# Shaping a minibinder against a bacterial DUF2867 protein

The target is a bacterial DUF2867 domain-containing protein. Its largely helical site includes a hydrophobic surface, running from Trp36 and Leu40 across Phe134 and Leu130 to Phe123, and a polar edge formed by Thr141, Arg144, Asn145 and Arg148.

Target sequence: MNDNYDYIDCFEEKINSTSVDISKVMLAFFESSPKWVDVLFKIRNKIVSLFGLKNEVLDIDKIILPFKVGDKVGFFKVFEAYDNEIVVGEDDAHLDFRVSILLDKKKGNLLSVKTMVNFNNTFGKLYFFLIRPFHIIIVRTIIRNMKRKLEIARKFQI

The binder has 68 residues, with two helices joined by a loop, and begins without a reliable placement on the target.

Starting sequence: SNEAERKFLLENVKATLILAEAVREEMRRRREEEDDEEDEEEEEEEEEFEAAFSAFKQDNAEYLAELQ

The predicted pose of the binder on its target:
């Protein structure tokens, strides 16, 4: 695996809770996907059917692979697991991606969601930069939902 | 080089606008069909979507002006 990634981003929030740990963080992560993401999946299926064209601009299957509550994590594999960090992701012919979810207790419970992507061909690069706005929107929504759930000390739904 | 990158970004902005509107339409349809106990959470997600999309529009204001 490369030491360097072709694309990296990171979103951070401080979690104001005395009882947060990585297990609660990961449950919150899987519960915090926006419901409208299912809509993107439905739209993609209809668009592919209607036009008969492979429009790489509109290949929603590759935009963001957020988890739905109750899924087996869908397309994500857990690649690394530590006491304070979990790394999930997927490799395919066009790009390899990883998402690191890190809780840094030494920095006052700083939650970080970092996305790291390597492009395996030009197709993967073009595709990723096309879907990047939705990726950003989805991850920003996820981390805000995570902060709310973790700070309110709610039960996580399973 | 610079022209090819600009055209790619412009097409990306166009595609993003189209898809964002489709997402809005589906969110609206779901709210019209859903019963009561839905969802302060759905309302919050719509607000977050619009806030994030507003940031996208600010970041791409030059390209948006060029489109229309």
């Amino acid at each position: 695996m490369n030491d360097n990634y072709d694309y990296i981003d990171c979103f951070e929030e401080k979690i104001n809770s005395t009882s947060v740990d990585i297990s609660k963080v990961m449950l919150a992560f899987f519960e915090s996907s926006p419901k409208w993401v299912d809509v993107l999946f439905k739209i993609r299926n209809k668009i592919v059917s209607l036009f008969g064209l492979k429009n790489e601009v509109l290949d929603i299957d590759k935009i963001i692979l957020p988890f739905k509550v109750g899924d087996k994590v869908g397309f994500f594999k857990v690649f690394e697991a530590y006491d304070n960090e979990i790394v999930v992701g997927e490799d395919d012919a066009h790009l390899d991606f990883r998402v690191s979810i890190l809780l840094d207790k030494k920095k006052g419970n700083l939650l970080s969601v970092k996305t790291m992507v390597n492009f395996n061909n030009t197709f993967g690069k073009l595709y990723f930069f096309l879907i990047r706005p939705f990726h950003i929107i989805i991850v920003r929504t996820i981390i805000r939902n995570m902060k709310r759930k973790l700070e309110i000390a709610r039960k996580f739904q399973i | 080089s610079n022209e090819a990158e600009r055209k790619f970004l412009l097409e990306n902005v166009k595609a993003t606008l189209i898809l964002a509107e489709a997402v809005r339409e589906e969110m609206r349809r779901r709210r019209e069909e859903e019963d009561d106990e839905e969802d302060e959470e759905e309302e919050e997600e719509e607000e977050e979507f619009e806030a994030a999309f507003s940031a996208f529009k600010q970041d791409n204001a030059e390209y948006l002006a060029e489109l229309q």

All structures and outcomes are computed rather than measured, with each effect resting on a prediction model's score for the interface. Each step alters the best binder so far, called the baseline, and is compared with it.

## Step 1: Position 26

The binder takes alanine in place of Glu26, a first-helix residue with no assignable contacts yet. This is expected to enhance affinity greatly, and the variant becomes the baseline. The binder now docks, with Ala26 against target Val39. Removing a charged side chain beside a hydrophobic surface probably matters more than the small contact gained.

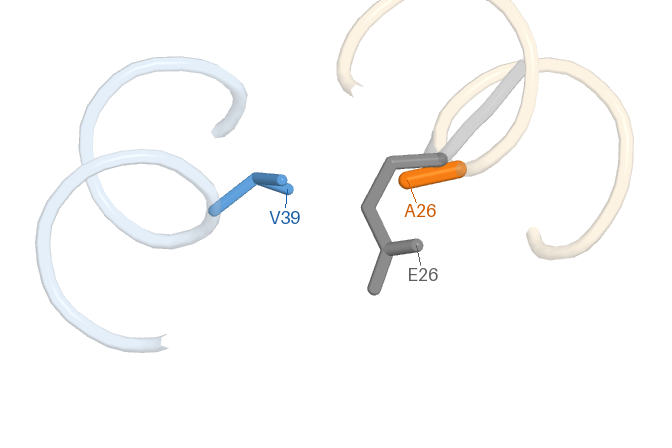
Alanine in place of Glu26 beside target Val39, with the old side chain gray, the new one orange and the target blue. In every panel, a dashed line is a polar contact in that particular model; a bond that most other predictions lack is treated as absent in the text.

## Step 2: Positions 26, 42 and 48

Asparagine goes in place of Ala26, tyrosine in place of Glu42 and lysine in place of Glu48. On the target, Ala26 touches Val39 and Glu42 touches Lys35, while Glu48 meets Ile137, hydrogen-bonds to Thr141 and forms a salt bridge with Arg144.

The variant comes out far behind in the prediction and loses its placement. Lysine facing target Arg144 suggests charge repulsion, though the other substitutions may contribute.

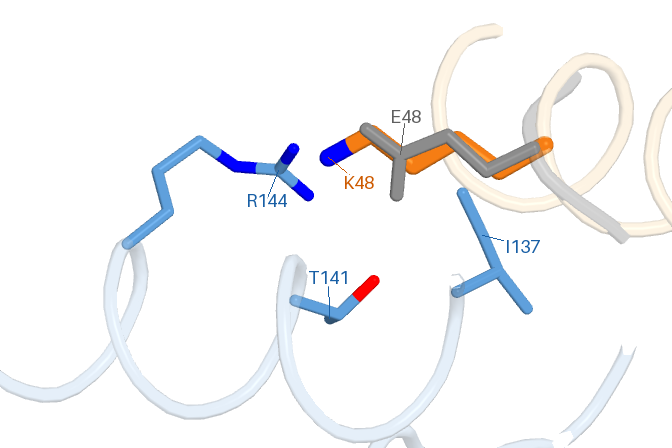
Lysine in place of Glu48, overlaid on the baseline pose, with target Ile137, Thr141 and Arg144.

## Step 3: Positions 12, 19 and 45

This step puts tyrosine in place of Asn12 and isoleucine in place of both Leu19 and Glu45. Asn12 touches target Leu130, and Leu19 rests against target Leu40 and Ile43. Glu45 contacts the target's Pro34 and Thr141 and hydrogen-bonds to its Asn145 and Lys35 backbone.

Binding is predicted to be much weaker, with no dependable docking. Isoleucine's side chain cannot make Glu45's hydrogen bonds, which is one plausible cause.

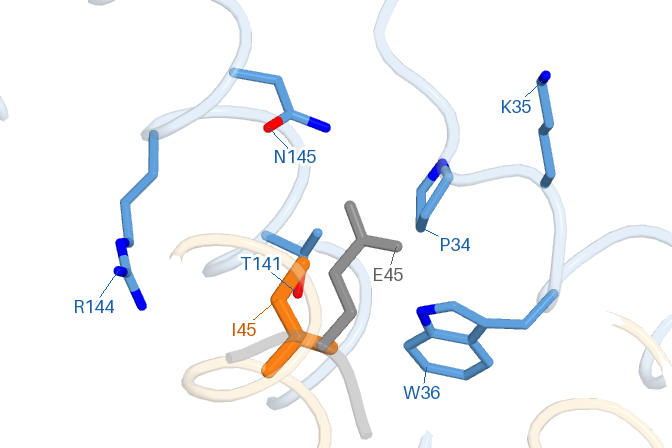
Isoleucine in place of Glu45, with target Pro34, Lys35, Thr141 and Asn145.

## Step 4: Positions 8, 27 and 45

Tyrosine stands in place of both Phe8 and Glu45, with phenylalanine in place of Met27. Phe8 lies against target Phe123 and Tyr127, Met27 touches target Trp36, and Glu45 makes the hydrogen bonds just described.

By the model, this variant is far less likely to bind, and its position is uncertain. A bulky ring may fit Glu45's polar niche poorly, but that substitution is not isolated.

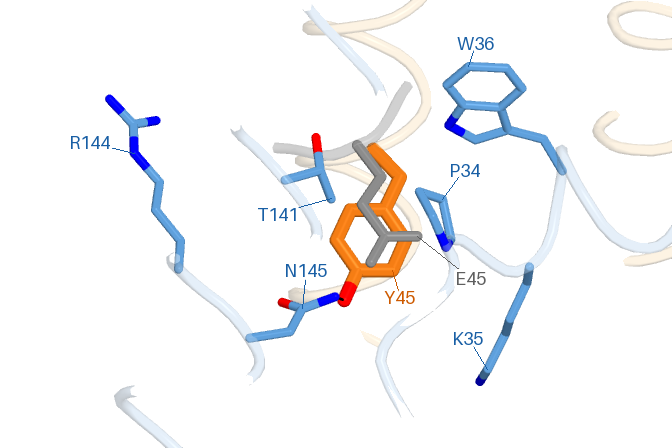
Tyrosine in place of Glu45, with target Lys35, Trp36, Thr141 and Asn145.

## Step 5: Position 56

The only substitution is isoleucine in place of Phe56, which reaches from the second helix to target Leu130 and Phe134. It is expected to reduce affinity sharply, and no reliable complex forms. Since isoleucine is also hydrophobic, the ring's reach or flat face is probably what this patch needs.

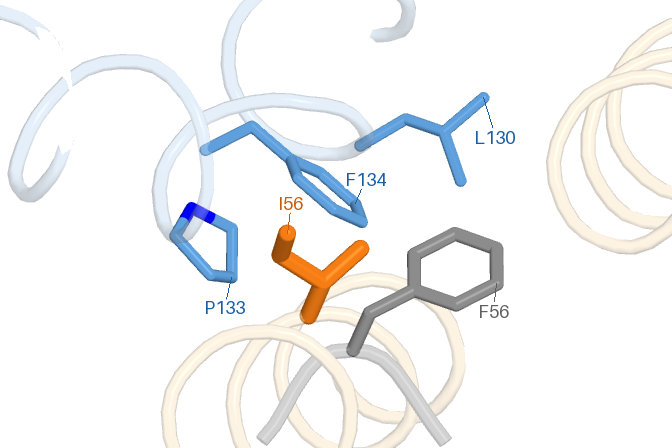
Isoleucine in place of Phe56, overlaid on the baseline pose, with target Leu130, Pro133 and Phe134.

## Step 6: Positions 9 and 20

The first helix receives valine in place of Leu9, which grazes target Leu126, and methionine in place of Ala20, which has no consistent partner. The pair is far inferior by the score and leaves the docking unresolved. The sparse original contacts do not explain so large a loss.

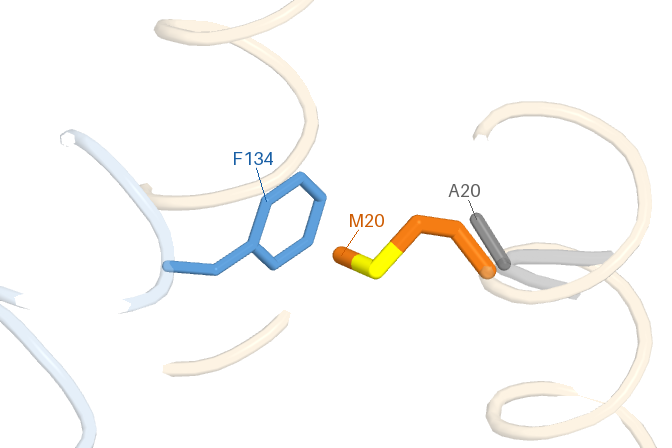
Methionine in place of Ala20, overlaid on the baseline pose, with target Phe134.

## Step 7: Positions 19, 42 and 56

Here tryptophan is in place of Leu19, tyrosine in place of Glu42 and isoleucine in place of Phe56. Leu19 touches target Leu40 and Ile43, Glu42 target Lys35, and Phe56 target Leu130 and Phe134.

The design is predicted to bind much more weakly and finds no settled position. Ile56 alone has that effect, so little can be inferred about its companions.

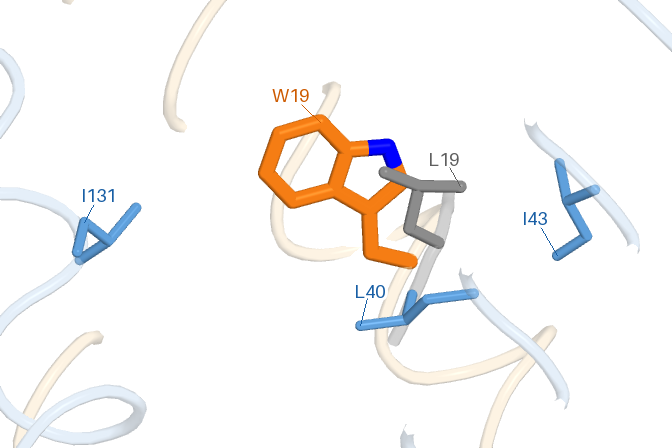
Tryptophan in place of Leu19, overlaid on the baseline pose, with target Leu40, Ile43 and Ile131.

## Step 8: Positions 16 and 20

The first helix receives isoleucine in place of Thr16, which touches target Phe134, and methionine in place of Ala20, which lacks a regular contact. This pair comes out far ahead in the prediction, and both substitutions are kept.

Ile16 meets target Leu130 and Ile131, while Met20 takes over against Phe134. Binder Glu44 gains target Arg144, whereas binder Leu19, Ala26 and Phe49 lose target Ile43, Val39 and Phe134, respectively. The larger nonpolar side chains probably fill the hydrophobic centre better. Met20 also appears in step 6, so its value seems to depend on its neighbours.

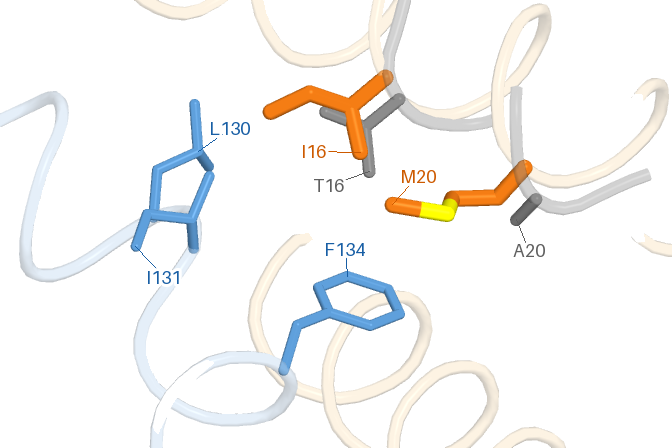
Isoleucine in place of Thr16 and methionine in place of Ala20, with target Leu130, Ile131 and Phe134.

## Step 9: Positions 4, 9 and 46

Glutamate goes in place of Ala4, valine in place of Leu9 and asparagine in place of Glu46. Ala4 brushes target Phe123, Leu9 now rests on target Leu126, and Glu46 has no lasting contact.

The variant is predicted to bind more tightly and becomes the baseline. Val9 touches target Leu126 and Leu130, and binder Met27 gains target Lys35 and Val39, while Glu4 and Asn46 add no contacts. The first helix may seat better, though no single substitution can be credited. Val9 and Met20, unfavorable together in step 6, are now accommodated, perhaps because of Ile16.

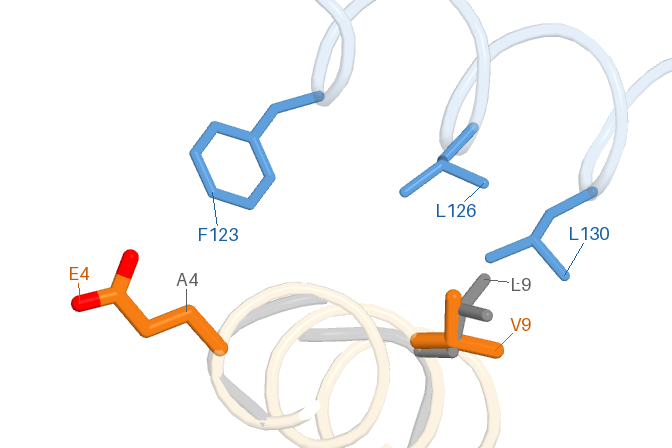
Valine in place of Leu9 and glutamate in place of Ala4, with target Phe123, Leu126 and Leu130.

## Step 10: Positions 11, 15 and 47

The binder takes lysine in place of Glu11, threonine in place of Ala15 and alanine in place of Glu47, none of which steadily engages the target. Predicted affinity is about the same, so the baseline stands. The new residues also lack partners, which probably explains the tolerance.

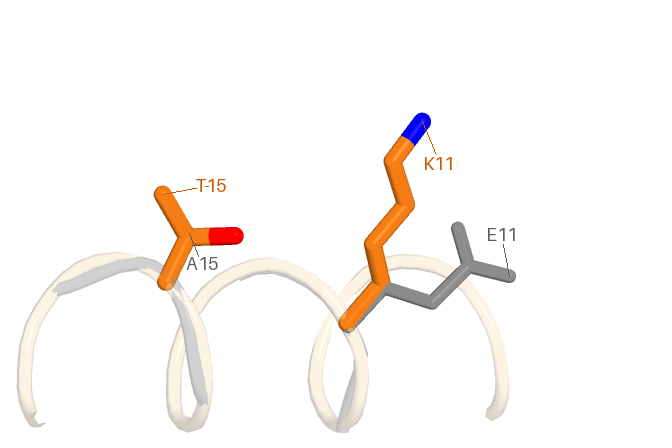
Lysine in place of Glu11 and threonine in place of Ala15, with no target residue near enough to draw.

## Step 11: Position 35

Glycine goes in place of Asp35, a binder loop residue without a regular target contact. The variant comes out roughly level in the prediction and is not kept. Glycine gains no contact, and extra flexibility here appears to matter little.

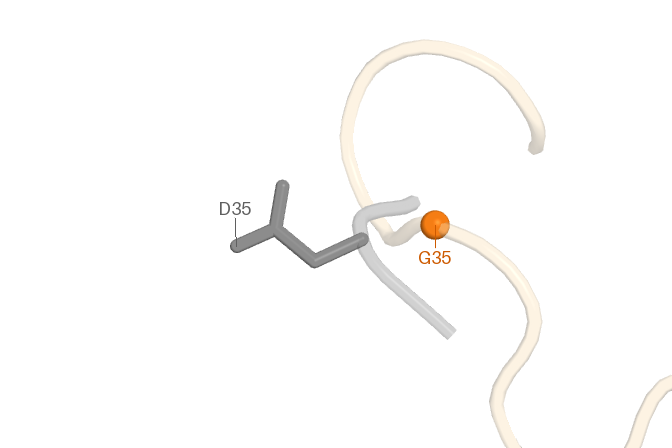
Glycine in place of Asp35, with no target residue nearby.

## Step 12: Position 38

The loop takes methionine in place of Glu38, which has no consistent target partner. Expected affinity hardly changes, and the baseline stays. Methionine finds no partner either, suggesting that a hydrophobic side chain adds little without a surface to cover.

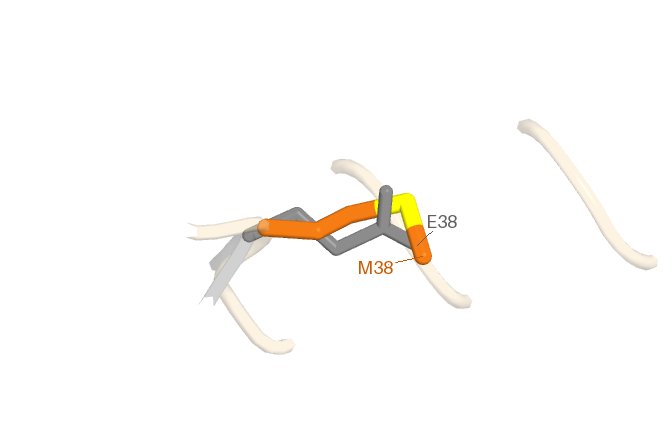
Methionine in place of Glu38, with no target residue in range.

## Step 13: Positions 45 and 49

This step puts arginine in place of Glu45, the hydrogen-bond partner of target Lys35 and Asn145, and leucine in place of Phe49, which touches target Trp36.

The model finds binding far less likely and cannot place the binder reliably. Arginine is longer, positive and a hydrogen-bond donor, so it probably cannot fill glutamate's role. Losing the ring at 49 may add to the cost.

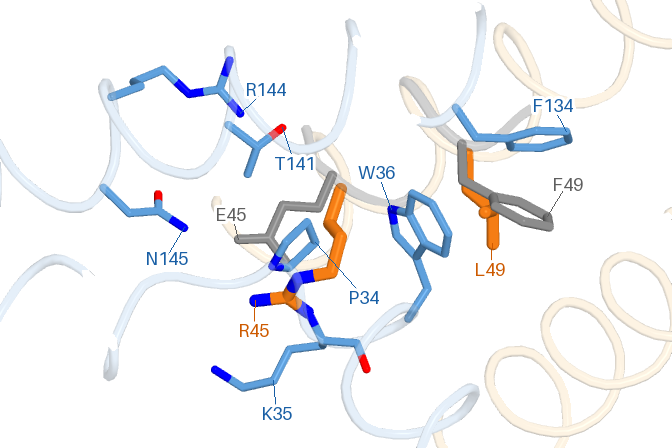
Arginine in place of Glu45 and leucine in place of Phe49, overlaid on the baseline pose, with target Lys35, Trp36 and Asn145.

## Step 14: Positions 4 and 8

Glutamine stands in place of Glu4, which skims target Phe123, and tyrosine in place of Phe8, which contacts target Phe123, Leu126 and Tyr127.

The designs are about equal by the score, so neither substitution is kept. Gln4 remains peripheral, while Tyr8 retains the ring's contacts and hydrogen-bonds to the backbone of target Phe123. That bond may only repay the cost of taking the hydroxyl out of water.

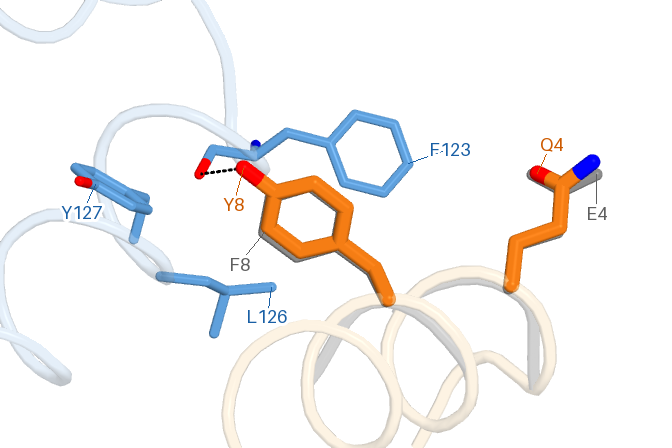
Tyrosine in place of Phe8 and glutamine in place of Glu4, with target Phe123, Leu126 and Tyr127.

## Step 15: Positions 8, 45 and 49

Methionine goes in place of both Phe8 and Phe49, with alanine in place of Glu45. The rings touch the target's Phe123 patch and Trp36, respectively, and Glu45 bonds to target Lys35 and Asn145.

These substitutions are expected to reduce affinity greatly, although the binder still docks. Met8 loses target Tyr127, Met49 keeps target Trp36, and Ala45 makes only a backbone hydrogen bond to that tryptophan. Binder Glu5 and Val9 also lose target Thr122 and Leu130, respectively. Thinner packing and the missing carboxylate may both contribute.

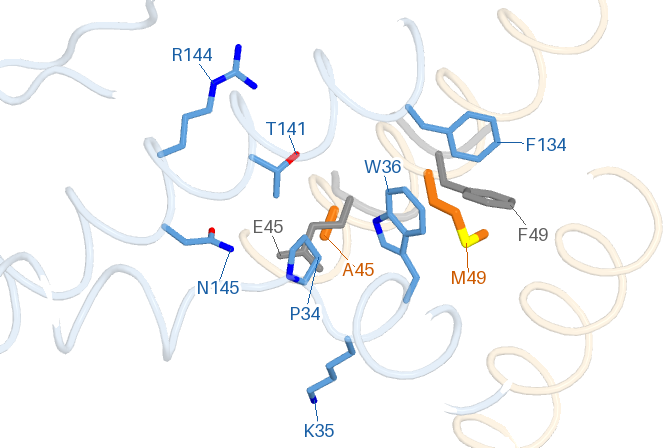
Alanine in place of Glu45 and methionine in place of Phe49, with target Lys35, Trp36 and Asn145.

## Step 16: Positions 52, 53 and 55

The second helix receives isoleucine in place of Ala52, aspartate in place of Phe53 and proline in place of Ala55. Ala52 nestles among target Pro133, Phe134 and Ile137, Phe53 touches target Phe134, and Ala55 grazes target Pro133.

The variant falls far behind in the prediction, without a trustworthy placement. Crowding at 52, buried charge at 53 and helix distortion by proline are all plausible causes.

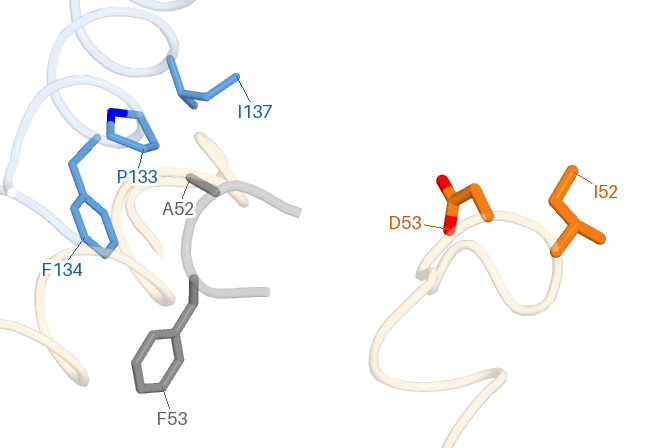
Isoleucine in place of Ala52 and aspartate in place of Phe53, overlaid on the baseline pose, with target Pro133, Phe134 and Ile137.

## Step 17: Positions 8, 19 and 56

The binder takes isoleucine in place of Phe8, tyrosine in place of Leu19 and arginine in place of Phe56. Phe8 covers the target's Phe123 patch, Leu19 meets target Leu40 and Ile43, and Phe56 touches target Phe134.

The result is far inferior by the score, with no dependable complex. Given step 5, losing Phe56 may be enough, though the other substitutions could also interfere.

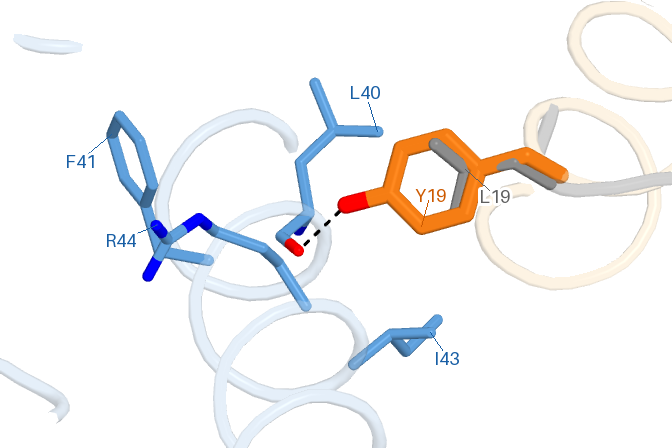
Tyrosine in place of Leu19, with target Leu40, Phe41, Ile43 and Arg44.

## What the target wants from a binder

The best design comes from step 9 and carries Glu4, Val9, Ile16, Met20, Ala26 and Asn46. It has a confidently modelled interface and is predicted to bind far more tightly than the start.

Final sequence: SNEEERKFVLENVKAILILMEAVREAMRRRREEEDDEEDEEEEEENEEFEAAFSAFKQDNAEYLAELQ

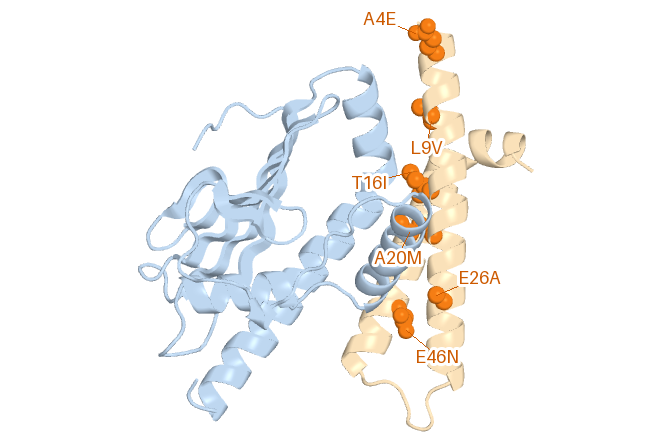
The final complex, with the target pale blue, the binder pale orange and side chains that differ from the start as orange spheres.

On the binder's first helix, the predictions favor a continuous nonpolar face. An aromatic ring at 8 meets target Phe123 and Tyr127, while Val9, Val13 and Ile16 gather around target Leu130. Met20, in company with Ile16, covers target Phe134. Leu19, Val23 and Met27 follow the target helix bearing Trp36 and Leu40, and alanine is preferred to glutamate at 26.

On the second helix, they favor acidic residues followed by hydrophobic ones. Glu41, Glu44 and Glu48 form salt bridges along target Arg144 and Arg148, and Glu45 hydrogen-bonds to the target's Asn145 and Lys35 backbone. Phe49 meets target Trp36, while small Ala52 and the rings of Phe53 and Phe56 surround target Phe134.

The clearest predicted liability is losing the ring at 56. Replacing Glu45 or Leu19, reversing the charge at 48 and disrupting positions 52 to 55 also look unfavorable, although that evidence comes only from combined substitutions. The steps confined to the loop or other noncontacting positions offer no predicted gain.